# Residue replacements in a nanobody against superoxide dismutase

The target is superoxide dismutase from Alphaproteobacteria.

Target sequence: MKVFVIATRNPNKPAEDFAPLMDPEADYALKLYKDGFIREIYSRTDGKGALCVVESENESSALEKLSELPLAKAGLLSFEVYGTSAYRGMIRGI

Starting nanobody, numbered sequentially along its chain: QVQLVESGGGLVQAGGSLRLSCAASGRGIVLLTKGWFRRAPGKEREFVATIHWSDGTTFYTDSVKGRFTISRDHAKNTVSLQMNSLRPEDTAVYYCAAVPWQVTTAKEEEFQYWGQGTRVTVSA

In silico complex, binder last:
Amino acid sequence: MKVFVIATRNPNKPAEDFAPLMDPEADYALKLYKDGFIREIYSRTDGKGALCVVESENESSALEKLSELPLAKAGLLSFEVYGTSAYRGMIRGI
Amino acid sequence: QVQLVESGGGLVQAGGSLRLSCAASGRGIVLLTKGWFRRAPGKEREFVATIHWSDGTTFYTDSVKGRFTISRDHAKNTVSLQMNSLRPEDTAVYYCAAVPWQVTTAKEEEFQYWGQGTRVTVSA
């Protein structure tokens, strides 16, 4: 299942809480990409976090893996998750 | 929009047990910390227990340790509080609470979403 994820940095925490975790966060996100979990990842242009597409069995499994991210463990990251299936209009017969 | 709905409250004798349940509804935002607070008659609302939704880490106020167990069910999107060895001082309205981030504090101001509460009465 493709799960679409909006990750948002905690707006109630100062920049000093994020700074020491930014490189570990990037390292762990790269690991999740190389493992085939994160399929696409982008920085949001509003500066509030990231948008990614992950491969997972379901939304709950996706969340468990996303919560391993250093920022999530530190209470600095929250998620919106949207599980998907094949778009009917694209897979219907001609 | 997120809604929290408690159930399982009631009247029980001291030494008895009750199980509270809290169902979360709404799509999108994931509530990474969920828990229970309570308000006894004439008192301020106090922390009871929390659980981190992803890894299952739990925190308890001292007065309930060993008697209460918080648990989660990902499939039902519920958090539960098993209350054993109940005492008259456990009498309160119990509130389900949640927040999008993992928090380790017992402070009620860290929680953004609240249920309506369920009454628990423990008779002597």

Every structure and outcome here comes from computational prediction, and none from measurement.

## Step 1: W to T at position 101

In the binder's CDR3 loop, W101 rests against target N10, P11, G75, L77 and S78. How is predicted binding affected by T here?

Result: Negatively. T101 keeps only N10 and G75, probably because it is too small to cover the patch. A new salt bridge from binder E110 to target K13 does not compensate. The starting design remains the current lead.

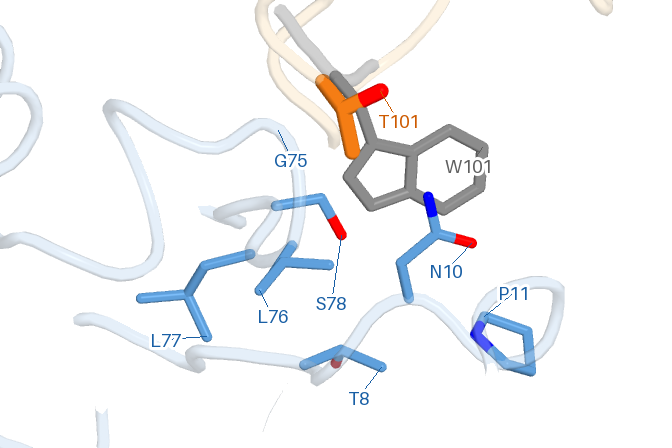
W to T at position 101, with the old side chain gray, the new one orange and target residues, including N10, P11 and G75, blue. Only one of the repeated predictions is pictured each time, with dashes for its possible hydrogen bonds; the text counts only contacts that most of the models share.

## Step 2: R to Q at position 27

Binder R27, in CDR1, only grazes target E59. Statement: Q here would impair recognition of the target. True?

Result: Not true; predicted recognition stays steady. Q27 makes no lasting contact, suggesting that the charge near E59 contributes little. The replacement is not kept.

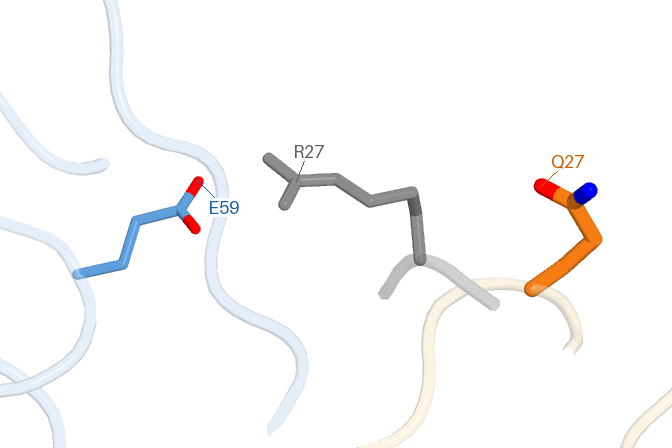
R to Q at position 27, beside target E59.

## Step 3: R to K at position 27, S to N at 54, W to L at 101

Binder R27 brushes target E59, S54 in CDR2 hydrogen-bonds to target S67, and W101 covers the patch around target N10 and G75. Is predicted binding lower or higher after these replacements?

Result: Much lower. The model cannot place the binder reliably, and the current lead stands. Losing the aromatic ring is a plausible cause, given step 1, but the three effects cannot be separated.

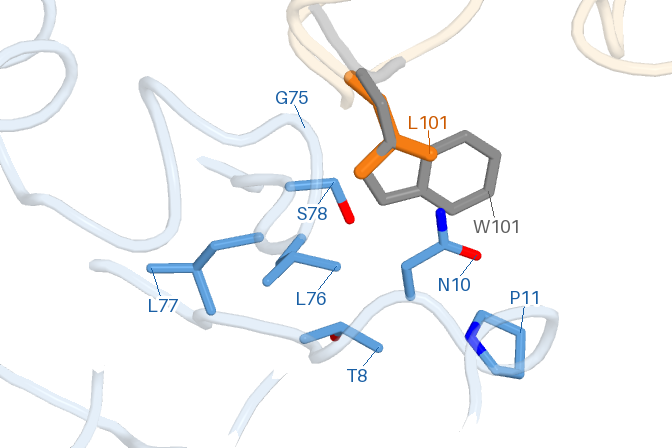
W to L at position 101, with target N10, P11 and G75 to S78.

## Step 4: Q to I at position 102

Binder Q102, in CDR3, hydrogen-bonds to the backbone of target K73. How is predicted binding affected by I here?

Result: Positively. I102 gives up that bond and lightly touches target S67, A72, K73 and G75. A compact nonpolar side chain may suit this spot because it sheds water more readily than an amide does. This design becomes the current lead.

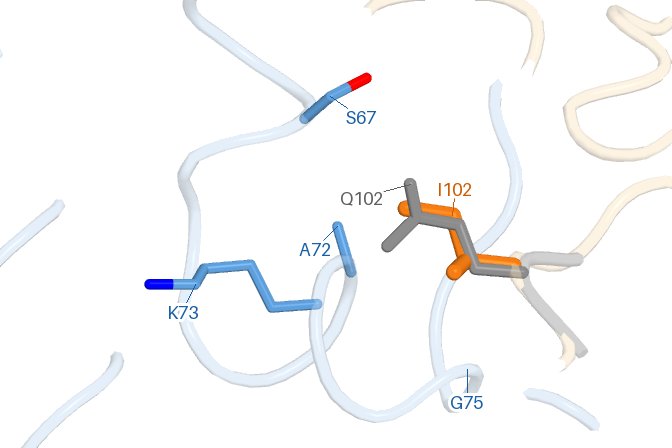
Q to I at position 102, among target S67, A72, K73 and G75.

## Step 5: I to S at position 29, P to D at 100, W to F at 101

In the current lead, CDR1's I29 skims target F79 and E80, CDR3's P100 skims target L77 and S78, and W101 covers its patch. Statement: these replacements would impair recognition. True?

Result: Not true; modelled recognition is about the same. Binder S29 and D100 make only light contacts, F101 trades target P11 for L76, and binder V30 loses its packing against target F79. The smaller ring seems adequate, though gains and losses could be cancelling. None of these replacements is kept.

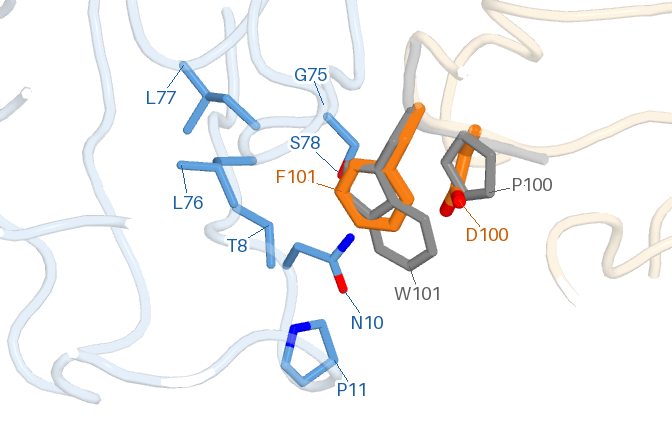
W to F at position 101 and P to D at 100, near target N10 and G75 to S78.

## Step 6: R to T at position 27, P to H at 100

Binder R27 now just reaches target Y82, while P100 brushes target L77 and S78. Is computed binding lower or higher with this pair?

Result: Lower. T27 has no stable contact, and H100 presses against target S78. A bulkier residue at 100 may disturb the loop, but neither replacement is tested alone. The current lead is unchanged.

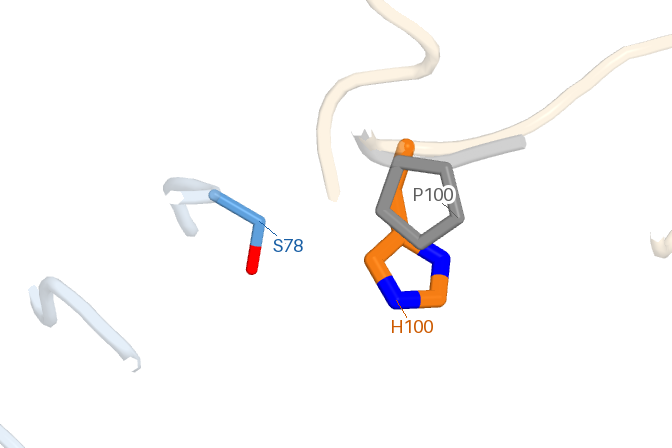
P to H at position 100, next to target S78.

## Step 7: I to R at position 102

Binder I102 sits loosely by target S67, A72, K73 and G75. How is predicted binding affected by R here?

Result: Negatively. R102 lies against target K73, and binder I29 gains packing against target E80. Bringing a positive charge beside a lysine may outweigh the added contact. The current lead keeps I102.

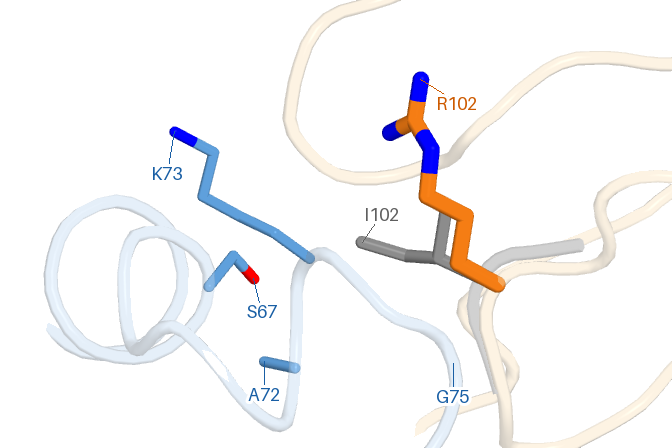
I to R at position 102, with target S67, A72, K73 and G75.

## Step 8: V to L at position 30

Binder V30, in CDR1, nestles against target L63 and F79 and shares a backbone hydrogen bond with F79. Statement: L here would impair recognition. True?

Result: True; predicted recognition is greatly impaired. L30 keeps these contacts and adds target V81, so the contacts do not explain the drop. Valine, which is smaller and favors an extended backbone, may fit better along the target's strand. V30 stays.

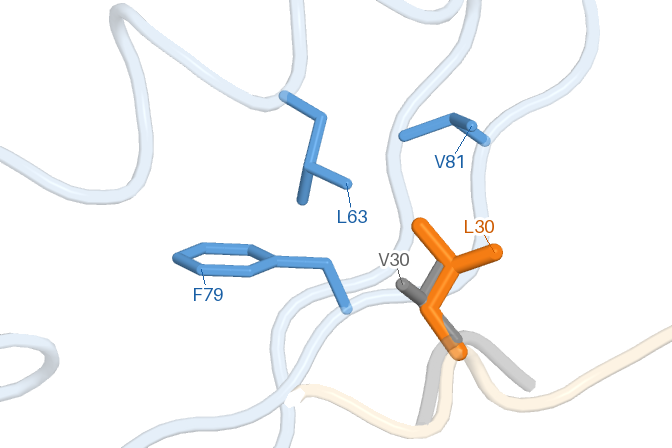
V to L at position 30, against target L63, F79 and V81.

## Step 9: S to A at position 54, P to T at 100, W to F at 101

Binder S54 hydrogen-bonds to S67 in a target helix, P100 grazes target L77 and S78, and W101 spans target N10, P11, G75, L77 and S78. Is predicted binding lower or higher afterward?

Result: Higher. A54 lightly meets target L63, E64 and S67, T100 keeps proline's faint contacts, and F101 exchanges target P11 for L76. Binder I29 also settles against target E80. Alanine and phenylalanine may suit these partly nonpolar surfaces, but the gain belongs to the set. All three enter the current lead.

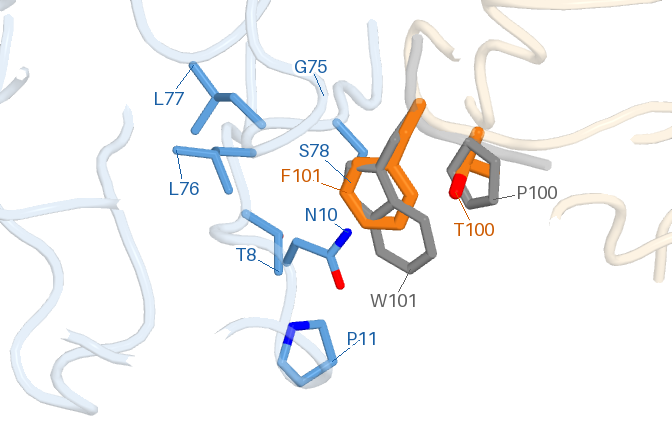
W to F at position 101 and P to T at 100, beside target N10 and G75 to S78.

## Step 10: E to D at position 110

Binder E110, in CDR3, has no persistent contact with the target. How is modelled binding affected by D here?

Result: It isn't, really. D110 also makes no lasting contact and has the same charge, which probably explains the indifference. E110 is retained.

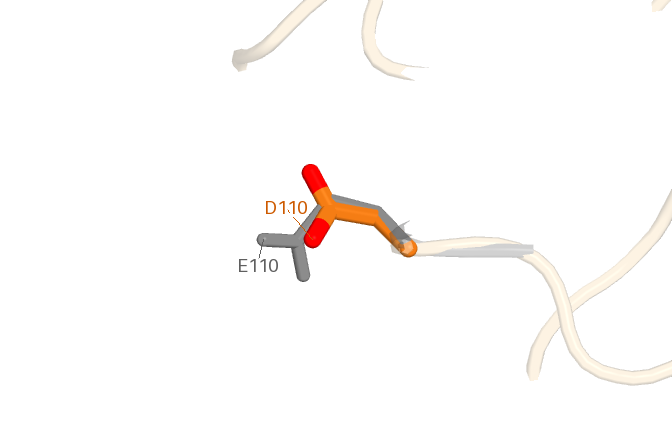
E to D at position 110, with no target residue near enough to draw.

## Step 11: K to R at position 34, V to I at 103

Neither binder K34 in CDR1 nor V103 in CDR3 touches the target consistently. Statement: these replacements would impair recognition. True?

Result: Not true; recognition is predicted to improve. R34 and I103 make no lasting target contact either, so contacts offer no explanation. One or both might support the loops from within the nanobody. Both join the current lead.

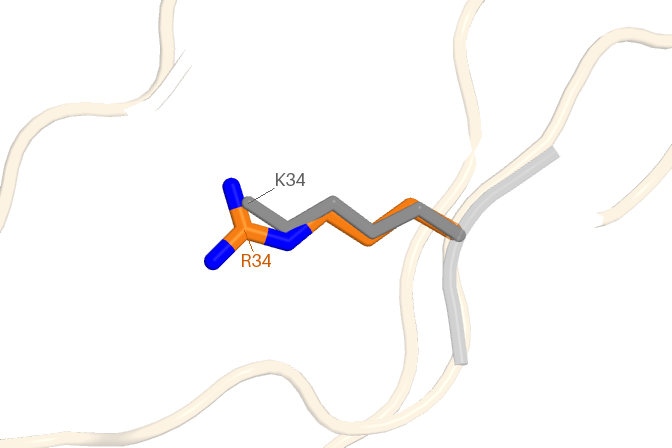
K to R at position 34, with no target residue close enough to show.

## Step 12: I to L at position 29, T to D at 100, F to M at 101

Binder I29 leans on target E80, T100 brushes target L77 and S78, and F101 covers target N10 and G75 to S78. Is predicted binding lower or higher after these replacements?

Result: Much lower. L29 still meets target E80, D100 presses on target S78, and M101 loses target L76. Since D100 is tolerated alongside F101 in step 5, exchanging a flat ring for a flexible chain is a likely cause, though L29 may contribute. The current lead stands.

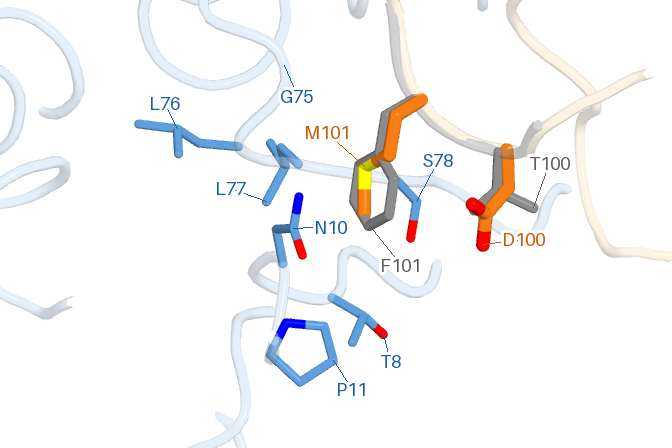
F to M at position 101 and T to D at 100, near target N10 and G75 to S78.

## Step 13: R to K at position 27, I to D at 29, I to A at 102

Binder R27 grazes target Y82, I29 rests on target E80, and I102 lightly meets target S67, A72, K73 and G75. How is computed binding affected by this set?

Result: Negatively. K27 has no steady partner, while A102 forms a backbone hydrogen bond with target G75. D29 hydrogen-bonds to target S78 and lies along S78 to E80, bringing two negative charges together. Binder G28 loses its backbone bond to target V81, and V30 its packing against target F79 and V81. Repulsion may be unsettling CDR1, though D29 is not tested alone. The set is dropped.

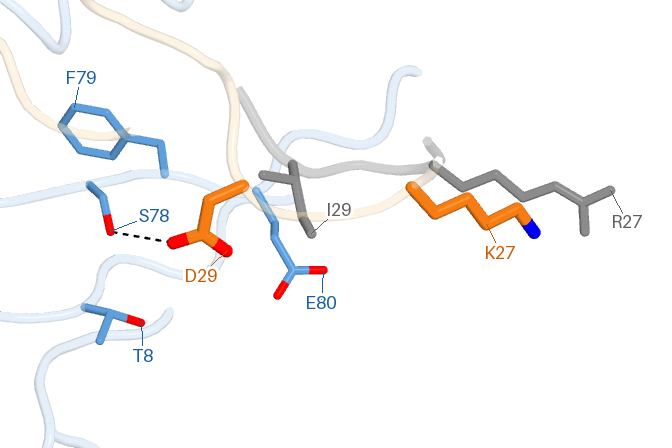
I to D at position 29 and R to K at 27, with target T8, S78, F79 and E80.

## Step 14: A to S at position 54, F to W at 101, I to Q at 102

Binder A54 and I102 lightly touch the target around S67, and F101 covers target N10 and G75 to S78. Statement: restoring these starting residues would impair recognition. True?

Result: True; predicted recognition is impaired. S54 regains its bond to target S67, W101 swaps target L76 for P11, and binder L32 picks up target L63. Q102 only skims target A72 to G75, without its earlier hydrogen bond. Step 4 suggests that losing I102 is part of the cost. The current lead is unchanged.

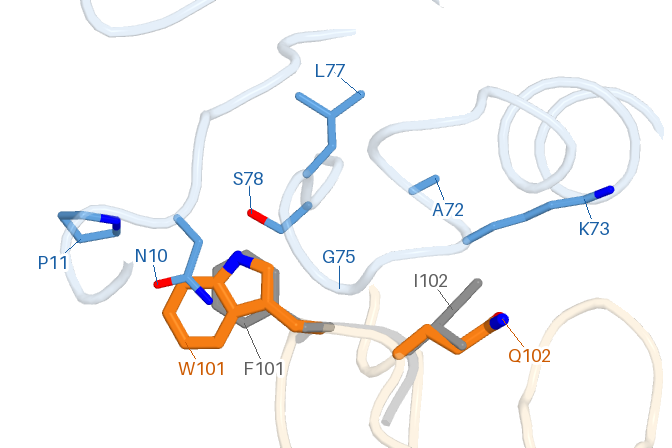
F to W at position 101 and I to Q at 102, beside target N10, P11, K73 and G75.

## Step 15: R to Y at position 27

Binder R27 makes glancing contact with target Y82. Is predicted binding lower or higher with Y here?

Result: Neither; essentially the same. Y27 settles against target Y82, but binder I29 loses its packing against target E80, so the effects may cancel. R27 stays.

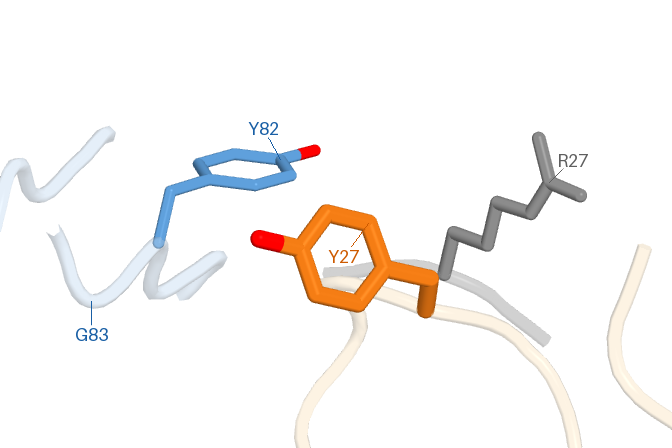
R to Y at position 27, by target Y82 and G83.

## Step 16: V to E at position 30, F to I at 101

Binder V30 fits against target L63, F79 and V81, with a backbone bond to F79, and F101 covers target N10 and G75 to S78. How is predicted binding affected by this pair?

Result: Very negatively. No reliable arrangement of the complex emerges. A charge on a hydrophobic surface and the loss of the ring could each be responsible. Neither replacement is kept.

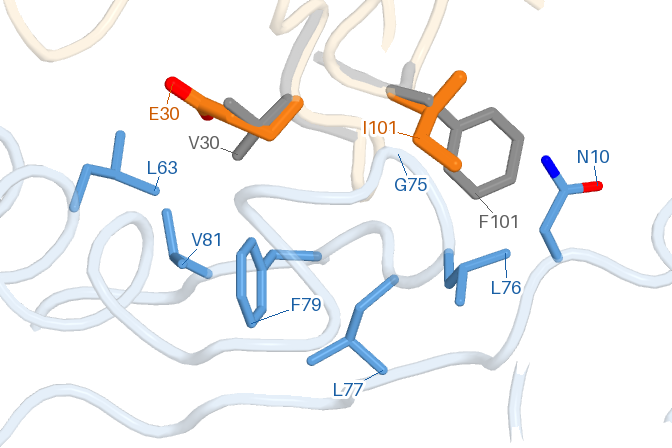
F to I at position 101 and V to E at 30, laid onto the earlier design's pose, with target N10, L63, L77, F79 and V81.

## Step 17: F to W at position 101, I to R at 102

Binder F101 lies on target N10 and G75 to S78, while I102 brushes target S67, A72, K73 and G75. Statement: this pair would impair recognition. True?

Result: True; modelled recognition is impaired. W101 gains target R9 and P11 but loses G75, R102 lies against target K73, and binder L32 gains target L63. As in step 7, neighboring positive charges are a plausible cause. The current lead stands.

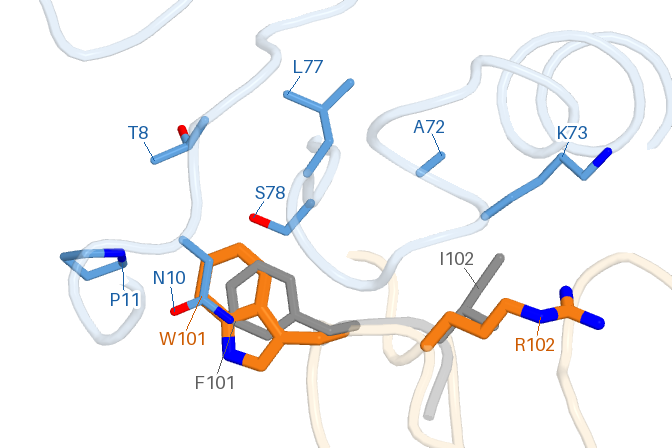
F to W at position 101 and I to R at 102, with target N10, P11, K73 and L77.

## The final design and what the target favors

The best design is the lead from step 11, predicted to bind far better than the start. It carries K to R at position 34, S to A at 54, P to T at 100, W to F at 101, Q to I at 102 and V to I at 103.

Final sequence: QVQLVESGGGLVQAGGSLRLSCAASGRGIVLLTRGWFRRAPGKEREFVATIHWADGTTFYTDSVKGRFTISRDHAKNTVSLQMNSLRPEDTAVYYCAAVTFIITTAKEEEFQYWGQGTRVTVSA

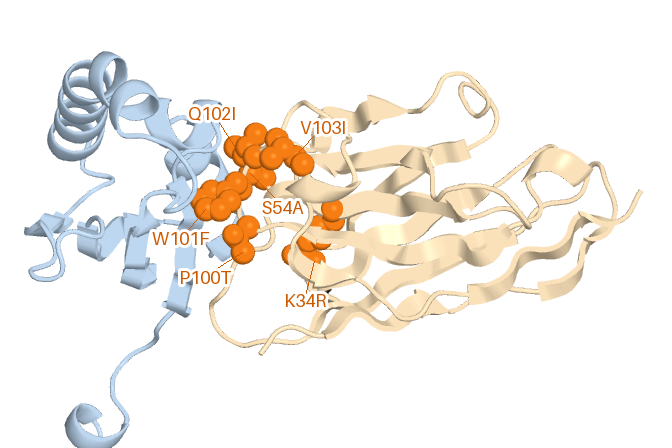
The whole final complex, with the target pale blue, the binder pale orange and side chains that differ from the start as orange spheres.

The predictions favor a CDR1 that pairs with the target's strand, through backbone bonds from binder G28 to target V81 and from binder V30 to target F79. Nonpolar side chains surround this pairing: V30 against target L63, F79 and V81, I29 against target E80, and L32 against target F79. The binder's framework H74 adds contact with target S60.

In CDR3, they favor an aromatic ring at 101, with F covering target N10 and G75 to S78, and nonpolar I at 102. Binder A54, T100 and F101 are supported as a group, as are R34 and I103. Position 27 tolerates Q or Y, and 110 tolerates D, without predicted gain.

The predictions argue against L at 30, a small side chain at 101 and R at 102. Less directly, they also disfavor acidic residues at 29 or 30 and aliphatic ones at 101. Extra contacts or hydrogen bonds alone do not ensure better predicted binding.